Scientist: The binder covers a patch of strands and neighboring loops on a DUF6894 family protein from an unclassified Bradyrhizobium. It is a nanobody, and both chains are numbered sequentially.

The target: MARYFFHSKNGKVTLDEEGLELADIDAVREEAYFFGRETVWATPVSEFWAGESQSVWVTDGPNATGETILRLELSATSSP

The starting nanobody: EVQLVESGGGLVQAGGSLRLSCVASGITVKDSALAWYRQPPGNERDWVATIVDDVIKYADSVKGRFTVSRDNAKNTLYLQMNSLEPEDTATYYCWDMFNFIWGQGTLVTVSS

Co-folded model of the target and the binder:
Amino acid sequence: MARYFFHSKNGKVTLDEEGLELADIDAVREEAYFFGRETVWATPVSEFWAGESQSVWVTDGPNATGETILRLELSATSSP
Amino acid sequence: EVQLVESGGGLVQAGGSLRLSCVASGITVKDSALAWYRQPPGNERDWVATIVDDVIKYADSVKGRFTVSRDNAKNTLYLQMNSLEPEDTATYYCWDMFNFIWGQGTLVTVSS
């Protein structure tokens, strides 16, 4: 068990100060996947297509301190 | 290839000021998640500050004395250090959280 911190950048930046106790890297990957899905779901369609990529990343310290464990990035591209 | 190059370190008397620079290539500083760390001689690296977009966080030990800023035209991250104390003596590193890249570091020595 260790504490991991989940941050998002989706037009605004939210840094996690509380964190979540998780058993292993598989649990971290699963939580990051669901956290990333919620982030996309919460983004208004017009902001999503405004061209900013979205990132979720996980660190082993609060406020994006410590080591970065993993990062998810979602970006969209459309024809002119 | 992402690279971070720190500069601006040196010897300064207690109470003095110094500005560190971190020049980036392979990334855009404006769009990155960046941090400053420092490693005192013989000790572990300590977090100093984090900047992501317009959100900036500082370690309690440097609040009110250190300021992080960016120059997007020069693709450079800055650390303005004021009211320096001997305890601030360390090698200072910039860190790219998204690409897992450290700079080489720049040494700051604060004499009493």
């Amino acid at each position: 068990m260790a504490r991991y911190f989940f941050h998002s950048k989706n037009g605004k930046v939210t840094l996690d100060e509380e964190g979540l106790e998780l058993a292993d890297i598989d649990a971290v990957r699963e939580e990051a996947y669901f956290f990333g899905r919620e982030t996309v779901w919460a983004t208004p369609v017009s902001e999503f297509w405004a061209g900013e990529s979205q990132s979720v990343w996980v660190t082993d310290g609060p406020n994006a301190t410590g080591e970065t464990i993993l990062r998810l990035e979602l970006s969209a591209t459309s024809s002119p | 290839e992402v690279q971070l190059v720190e500069s601006g370190g040196g010897l300064v008397q207690a109470g003095g000021s110094l500005r560190l620079s971190c020049v980036a290539s392979g990334i855009t500083v404006k769009d990155s998640a960046l941090a400053w760390y420092r490693q005192p001689p013989g000790n572990e690296r300590d977090w100093v500050a984090t900047i992501v977009d317009d959100v900036i966080k500082y370690a309690d030990s440097v609040k009110g004395r250190f300021t992080v800023s960016r120059d997007n035209a020069k693709n450079t991250l800055y650390l303005q250090m004021n009211s320096l104390e001997p305890e601030d003596t360390a090698t200072y590193y910039c860190w790219d959280m998204f690409n897992f890249i450290w700079g080489q570091g720049t040494l700051v020595t604060v004499s009493s």

How do they meet?

Colleague: All structures and changes in binding here come from computation, not measurement. In the binder's CDR2, Val52 rests on target Val13 and Trp57, and Asp53 forms a salt bridge with target Lys9. In CDR3, Phe98 lies against target Lys9, Ser55, Trp57 and Arg71, while Met97 and Phe100 meet target Thr68. The binder's Tyr37, Trp47 and Lys57 engage the target loop from Asn63 to Gly66.

Scientist: The first trial changes binder Phe100 to Tyr. Does that improve, impair or maintain binding?

Colleague: It likely maintains it. Tyrosine only grazes target Thr68, where phenylalanine sits snugly, while binder Trp47 gains contact with target Asn63. The added hydroxyl brings no evident benefit, so the starting design remains the current lead.

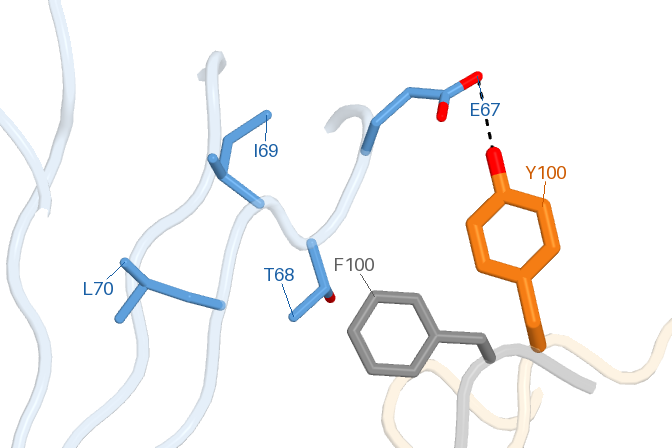
Binder Phe100 to Tyr near target Thr68 and Leu70, with the old side chain gray, the new one orange and target residues blue. In every panel, a dashed line is a polar contact in that particular model; the text follows the consensus of the predictions, so the two can differ.

Scientist: Are Thr50 to Leu, Val52 to Leu and Phe98 to Met together an upgrade?

Colleague: No, a predicted downgrade, with no reliable pose. Val52 and Phe98 both lean on target Trp57, so reshaping them may spoil that fit. Thr50, lightly touching target Leu15, Asn63 and Ala64, changes too, so the blame can't be assigned.

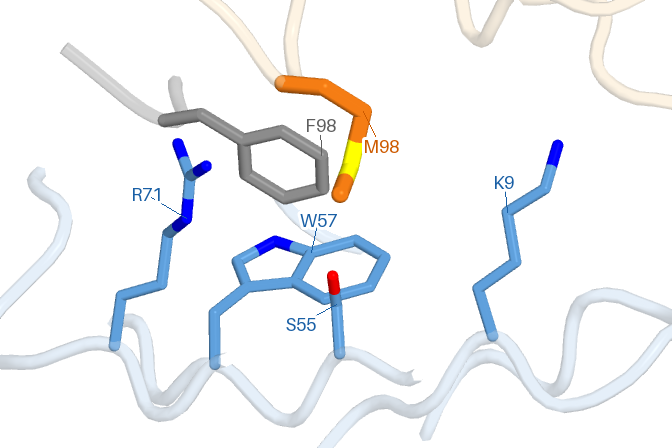
Binder Phe98 to Met beside target Lys9, Ser55, Trp57 and Arg71.

Scientist: How does Ala33 to Ile, in CDR1, alter the interaction?

Colleague: The modelled interaction is diminished, and the binder has no convincing placement. Alanine just brushes target Trp57, and there may be too little room for a larger, branched side chain.

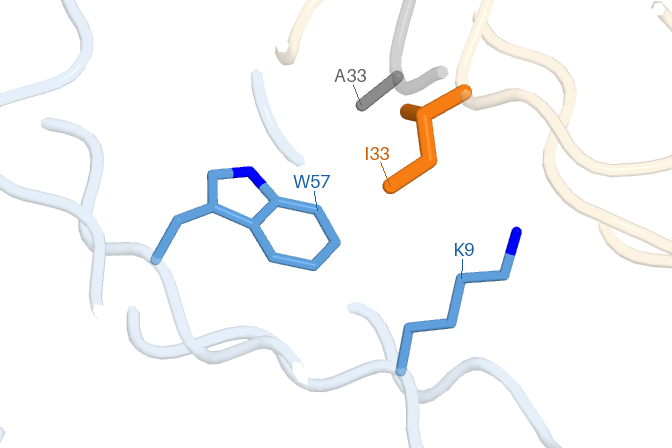
Binder Ala33 to Ile near target Lys9 and Trp57.

Scientist: What affinity change is expected for Phe100 to Gly?

Colleague: None to speak of is predicted. Removing the side chain ends steady contact with target Thr68, which suggests the ring contributes little overall. The current lead stands.

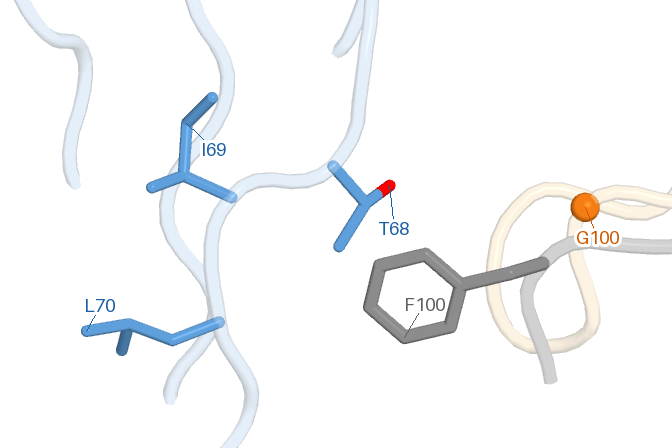
Binder Phe100 to Gly beside target Thr68, Ile69 and Leu70.

Scientist: If Phe100 to Met were the only difference, would binding stay the same?

Colleague: No, it is predicted to increase. Methionine keeps the contact with target Thr68, though binder Lys57 slips off target Asn63. A flexible nonpolar chain may fit better than a ring, but the contacts don't explain the gain. This becomes the current lead.

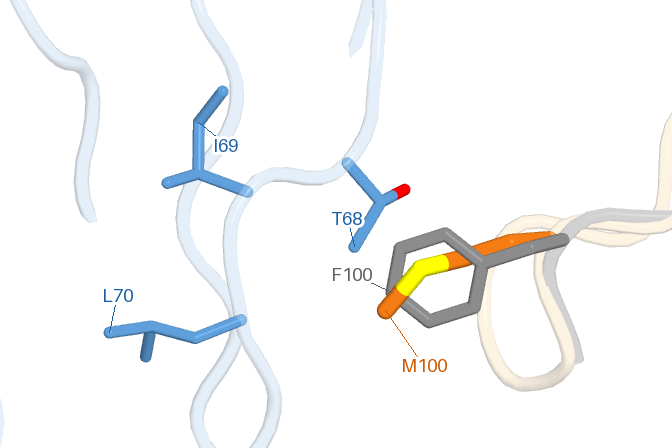
Binder Phe100 to Met beside target Thr68, Ile69 and Leu70.

Scientist: With Met100 kept, do Asp31 to Ser, Ala33 to Ile and Met97 to Pro make a weaker binder?

Colleague: Yes, far weaker by prediction, and the pose is uncertain. In the current lead, Met97 rests on target Trp57 and Ala64, and its backbone hydrogen-bonds to target Thr68. Proline restricts the backbone and lacks an amide hydrogen, which could disrupt that arrangement. But Ile33 is unfavorable alone, and Asp31's faint contact with target Lys9 is also at stake.

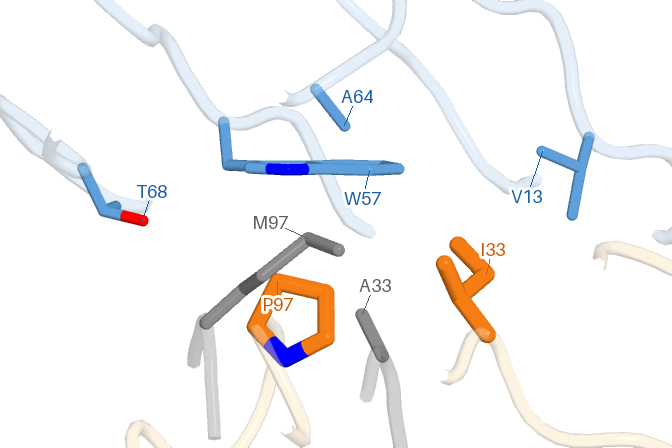
Binder Met97 to Pro and Ala33 to Ile near target Trp57, Ala64 and Thr68.

Scientist: What is your estimate for Thr50 to Asn?

Colleague: It likely impairs binding. Threonine skims target Asn63 and Ala64, whereas asparagine hydrogen-bonds to the backbone of Asn63. However, binder Asp53 loses its packing against target Lys9, so the new bond may come at the cost of fit elsewhere.

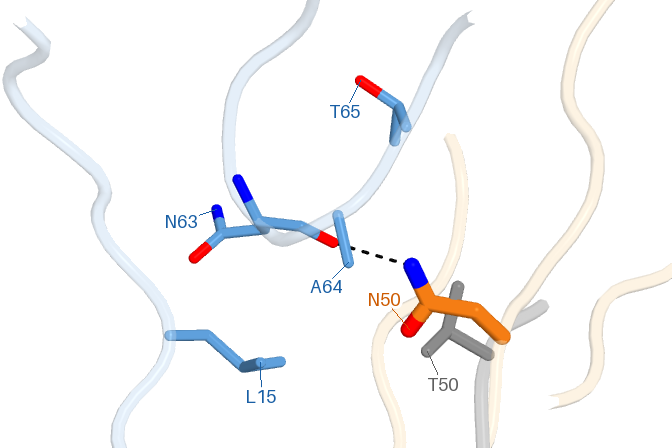
Binder Thr50 to Asn beside target Leu15, Asn63 and Ala64.

Scientist: Is Met100 to Asn an upgrade over the current lead?

Colleague: No, it's computed to be a downgrade. The shorter, polar side chain leaves target Thr68 and only grazes Glu67. Binder Lys57 regains target Asn63, but that apparently can't replace methionine's nonpolar contact.

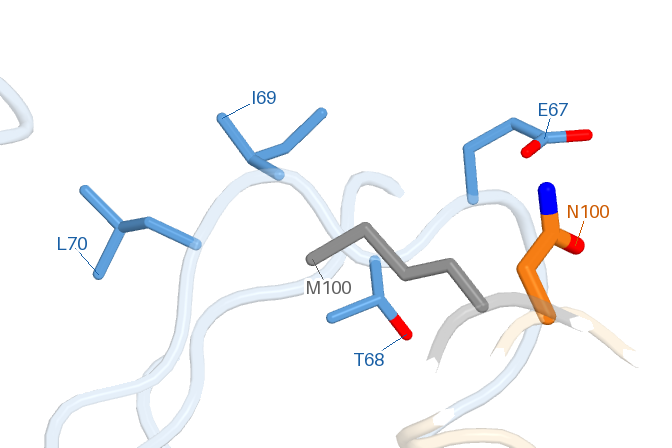
Binder Met100 to Asn near target Glu67, Thr68 and Leu70.

Scientist: What does Asp31 to Thr do to the interaction?

Colleague: It leaves the predicted interaction essentially unaltered. Aspartate scarcely reaches target Lys9, and threonine makes only glancing contact with target Lys9 and Glu52. The charge seems dispensable at this edge, and the current lead keeps Asp31.

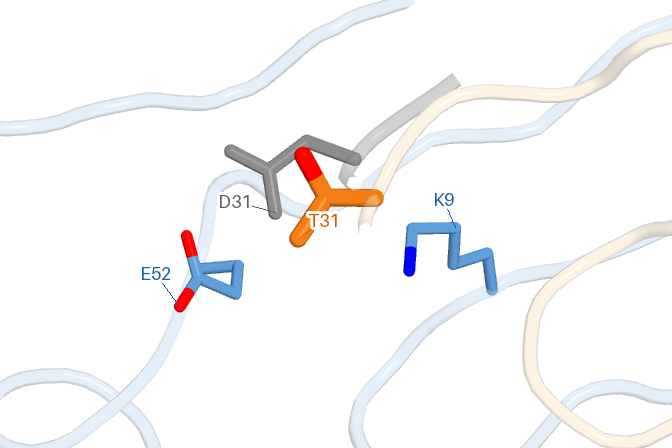
Binder Asp31 to Thr near target Lys9 and Glu52.

Scientist: What should we expect from Thr28 to Asn, Thr50 to Asn and Lys57 to Leu together?

Colleague: A large increase in predicted affinity, making this the current lead. Binder Asn50 again bonds to the backbone of target Asn63. Binder Leu57 lies against that same residue, replacing a lysine that forms a salt bridge with target Glu17 in the previous lead. Position 28 has no lasting contact either way, and binder Val55 loses its packing on target Leu15. Since Asn50 alone is unfavorable, it may need leucine beside it, but no single mutation can be credited.

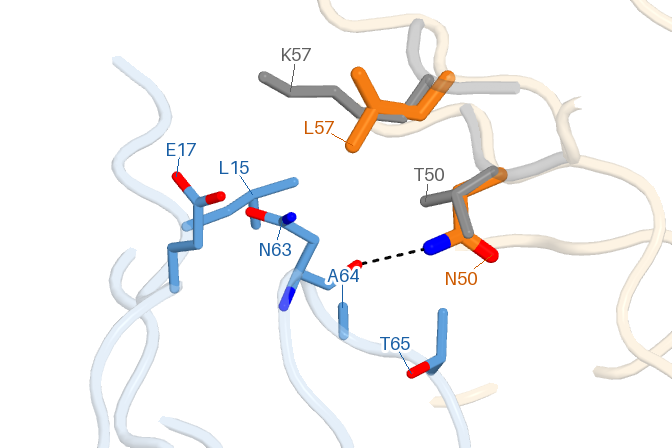
Binder Lys57 to Leu and Thr50 to Asn near target Leu15, Glu17 and Asn63.

Scientist: Carrying those forward, would binding hold steady with Asp31 to Asn, Val52 to Tyr and Asp53 to Ser?

Colleague: No, it is expected to fall sharply, and no dependable pose emerges. Asn31 removes a negative charge that now sits near target Glu52. But Ser53 cannot form the salt bridge with target Lys9, and tyrosine may crowd valine's place against target Val13 and Trp57. Either could contribute.

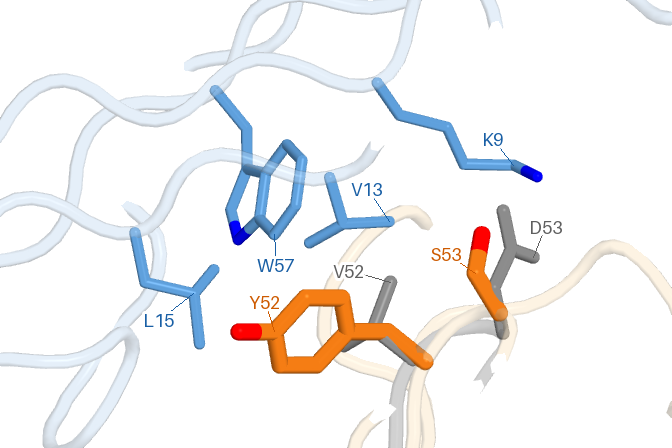
Binder Val52 to Tyr and Asp53 to Ser near target Lys9, Val13 and Trp57, with the variant laid onto the earlier design's pose.

Scientist: Do Asp31 to Met, Val52 to Trp and Phe98 to Trp weaken the binder?

Colleague: Yes, it is predicted to be much weaker, with its placement unresolved. Met31 also removes the like charge near target Glu52, but two bulky rings now replace residues that both rest on target Trp57. Crowding is plausible, though the mutations aren't separated.

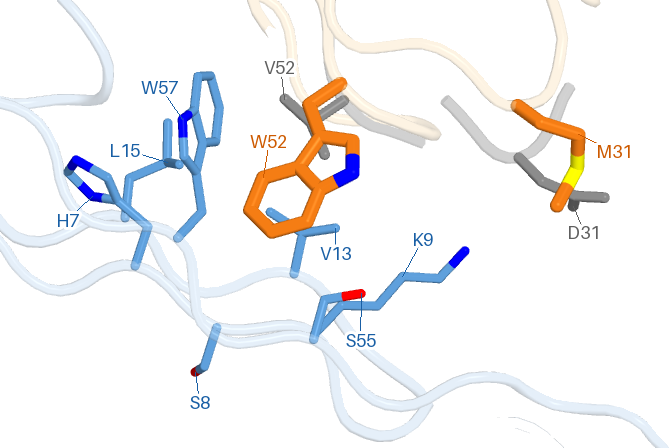
Binder Val52 to Trp and Asp31 to Met near target Lys9, Val13 and Trp57.

Scientist: Does Asn50 to Glu improve, impair or maintain binding?

Colleague: It likely impairs it severely, leaving no trustworthy pose. Asparagine's amide can donate a hydrogen bond to the backbone of target Asn63. Glutamate is longer, charged and unable to donate, which probably suits this spot poorly.

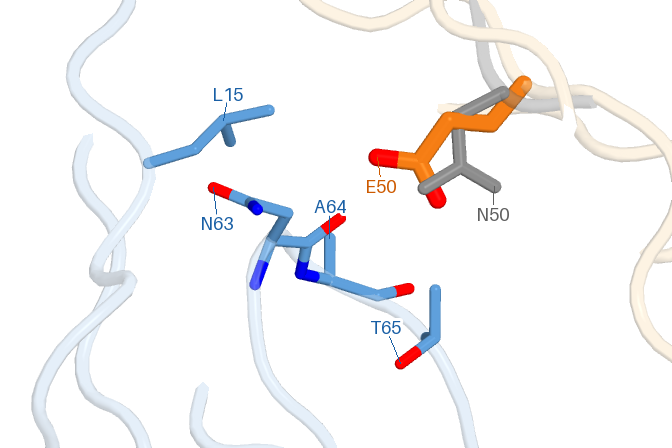
Binder Asn50 to Glu near target Asn63 and Ala64, with the variant laid onto the earlier design's pose.

Scientist: Is Ala33 to Pro an upgrade?

Colleague: No, it's a large predicted downgrade. A faint contact with target Trp57 gives way to a faint one with target Lys9, which hardly explains the loss. Proline may distort the binder's backbone, so it could fail for a different reason than isoleucine.

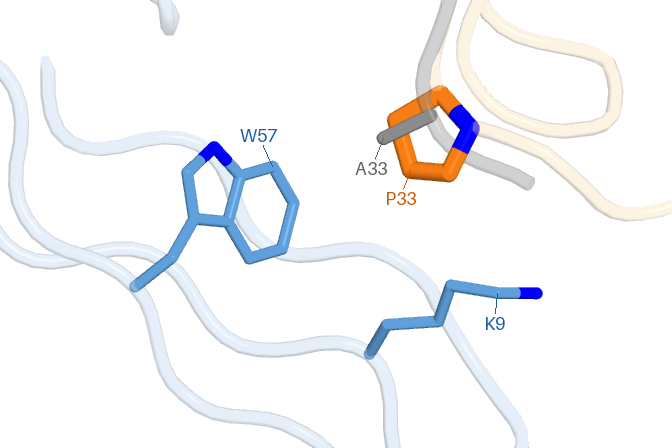
Binder Ala33 to Pro near target Lys9 and Trp57.

Scientist: How do Asp31 to Arg, Asp53 to Thr and Phe98 to Tyr affect the interaction?

Colleague: It is greatly diminished in the prediction, with no credible pose. Arginine might complement target Glu52, but Thr53 forfeits the salt bridge to target Lys9, and Tyr98 adds a hydroxyl where phenylalanine nestles among target Lys9, Ser55, Trp57 and Arg71. Their individual effects are unknown.

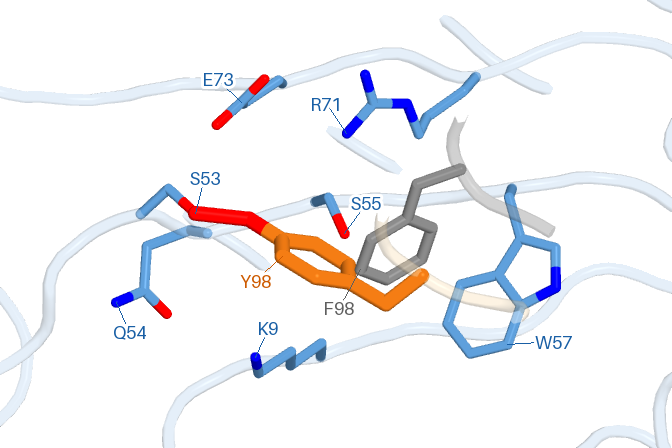
Binder Phe98 to Tyr among target Lys9, Ser55, Trp57 and Arg71.

Scientist: What is the expected affinity change for Val52 to Ile?

Colleague: The prediction shows hardly any. Isoleucine keeps valine's contacts with target Val13 and Trp57 and also reaches Leu15. One extra carbon on a similarly branched side chain seems tolerated without being useful, so Val52 stays.

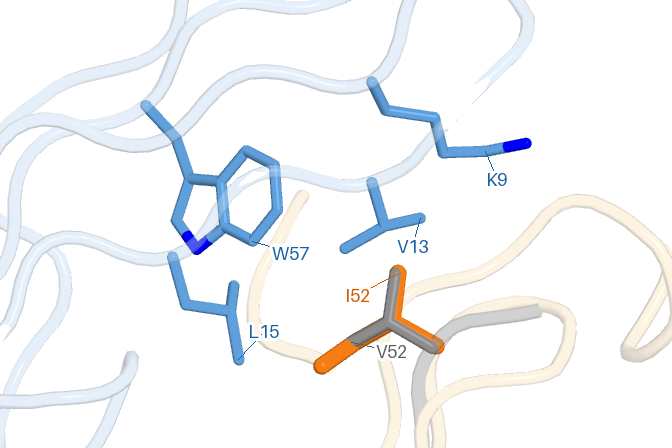
Binder Val52 to Ile beside target Val13, Leu15 and Trp57.

Scientist: Would binding stay the same with Asp31 to Ser, Asn50 to Thr and Met100 to Ile?

Colleague: No, the computed binding drops steeply. Thr50 loses the hydrogen bond to target Asn63. In the current lead, Met100 spans target Thr68 and Leu70, while isoleucine keeps only Thr68. Ser31 just brushes target Lys9 and Glu52. Both lost contacts may matter.

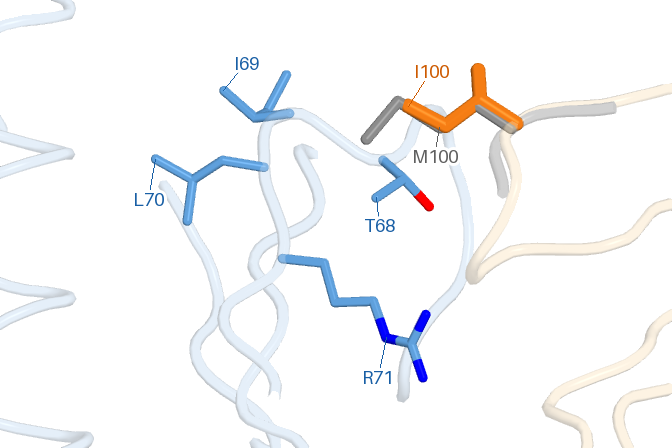
Binder Met100 to Ile beside target Thr68 and Leu70.

Scientist: Do Val29 to Ile, Lys30 to Arg and Asn50 to Thr make a weaker binder?

Colleague: Yes, it is modelled as weaker. Position 29 stays clear of the target, Arg30 grazes target Lys9 and Glu52, and binder Ala33 settles onto target Trp57. Meanwhile the bond to target Asn63 disappears, and binder Met100 loses target Leu70. Both trials restoring Thr50 fare worse, which supports asparagine in this setting without isolating its effect.

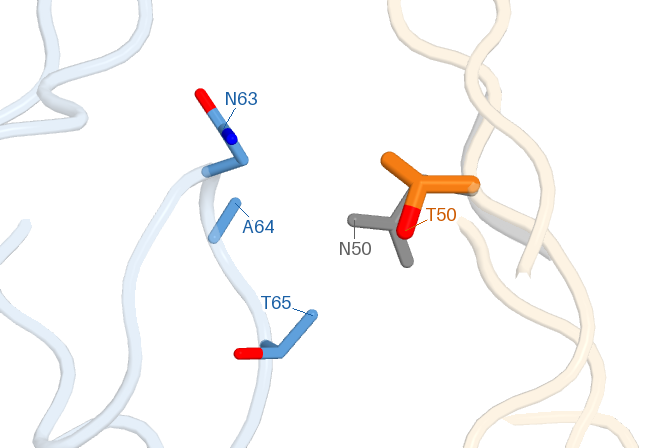
Binder Asn50 to Thr beside target Asn63, Ala64 and Thr65.

Scientist: Which design is best overall?

Colleague: The one combining Thr28 to Asn, Thr50 to Asn, Lys57 to Leu and Phe100 to Met. It is predicted to bind far better than the starting design, with moderate confidence in its interface.

Its sequence: EVQLVESGGGLVQAGGSLRLSCVASGINVKDSALAWYRQPPGNERDWVANIVDDVILYADSVKGRFTVSRDNAKNTLYLQMNSLEPEDTATYYCWDMFNMIWGQGTLVTVSS

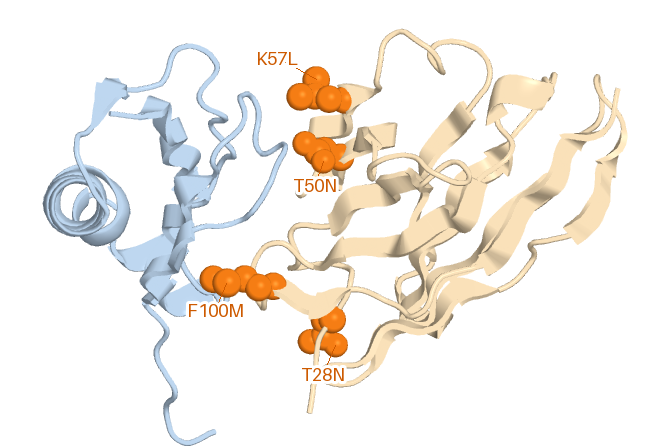
The whole final complex, with the target pale blue, the binder pale orange and side chains that differ from the start as orange spheres.

Scientist: So what does this target want from a binder?

Colleague: The predictions favor a close nonpolar fit around target Val13 and Trp57, supplied by valine or isoleucine at binder position 52, Met97 and Phe98, with Asp53 pairing with target Lys9. The case for keeping those last three rests on contacts and combined mutations only. Along the target's Asn63 to Gly66 loop, they favor Asn50 as a hydrogen-bond partner in company with Leu57, while the binder's Tyr37 bonds to the backbone and Trp47 rests on target Thr65. Flexible, nonpolar methionine is preferred at binder position 100, against target Thr68 and Leu70.

They argue against isoleucine or proline at binder position 33, glutamate at 50 and asparagine in place of Met100. Less directly, they also disfavor large rings at 52, proline at 97 and giving up the negative charge at 53.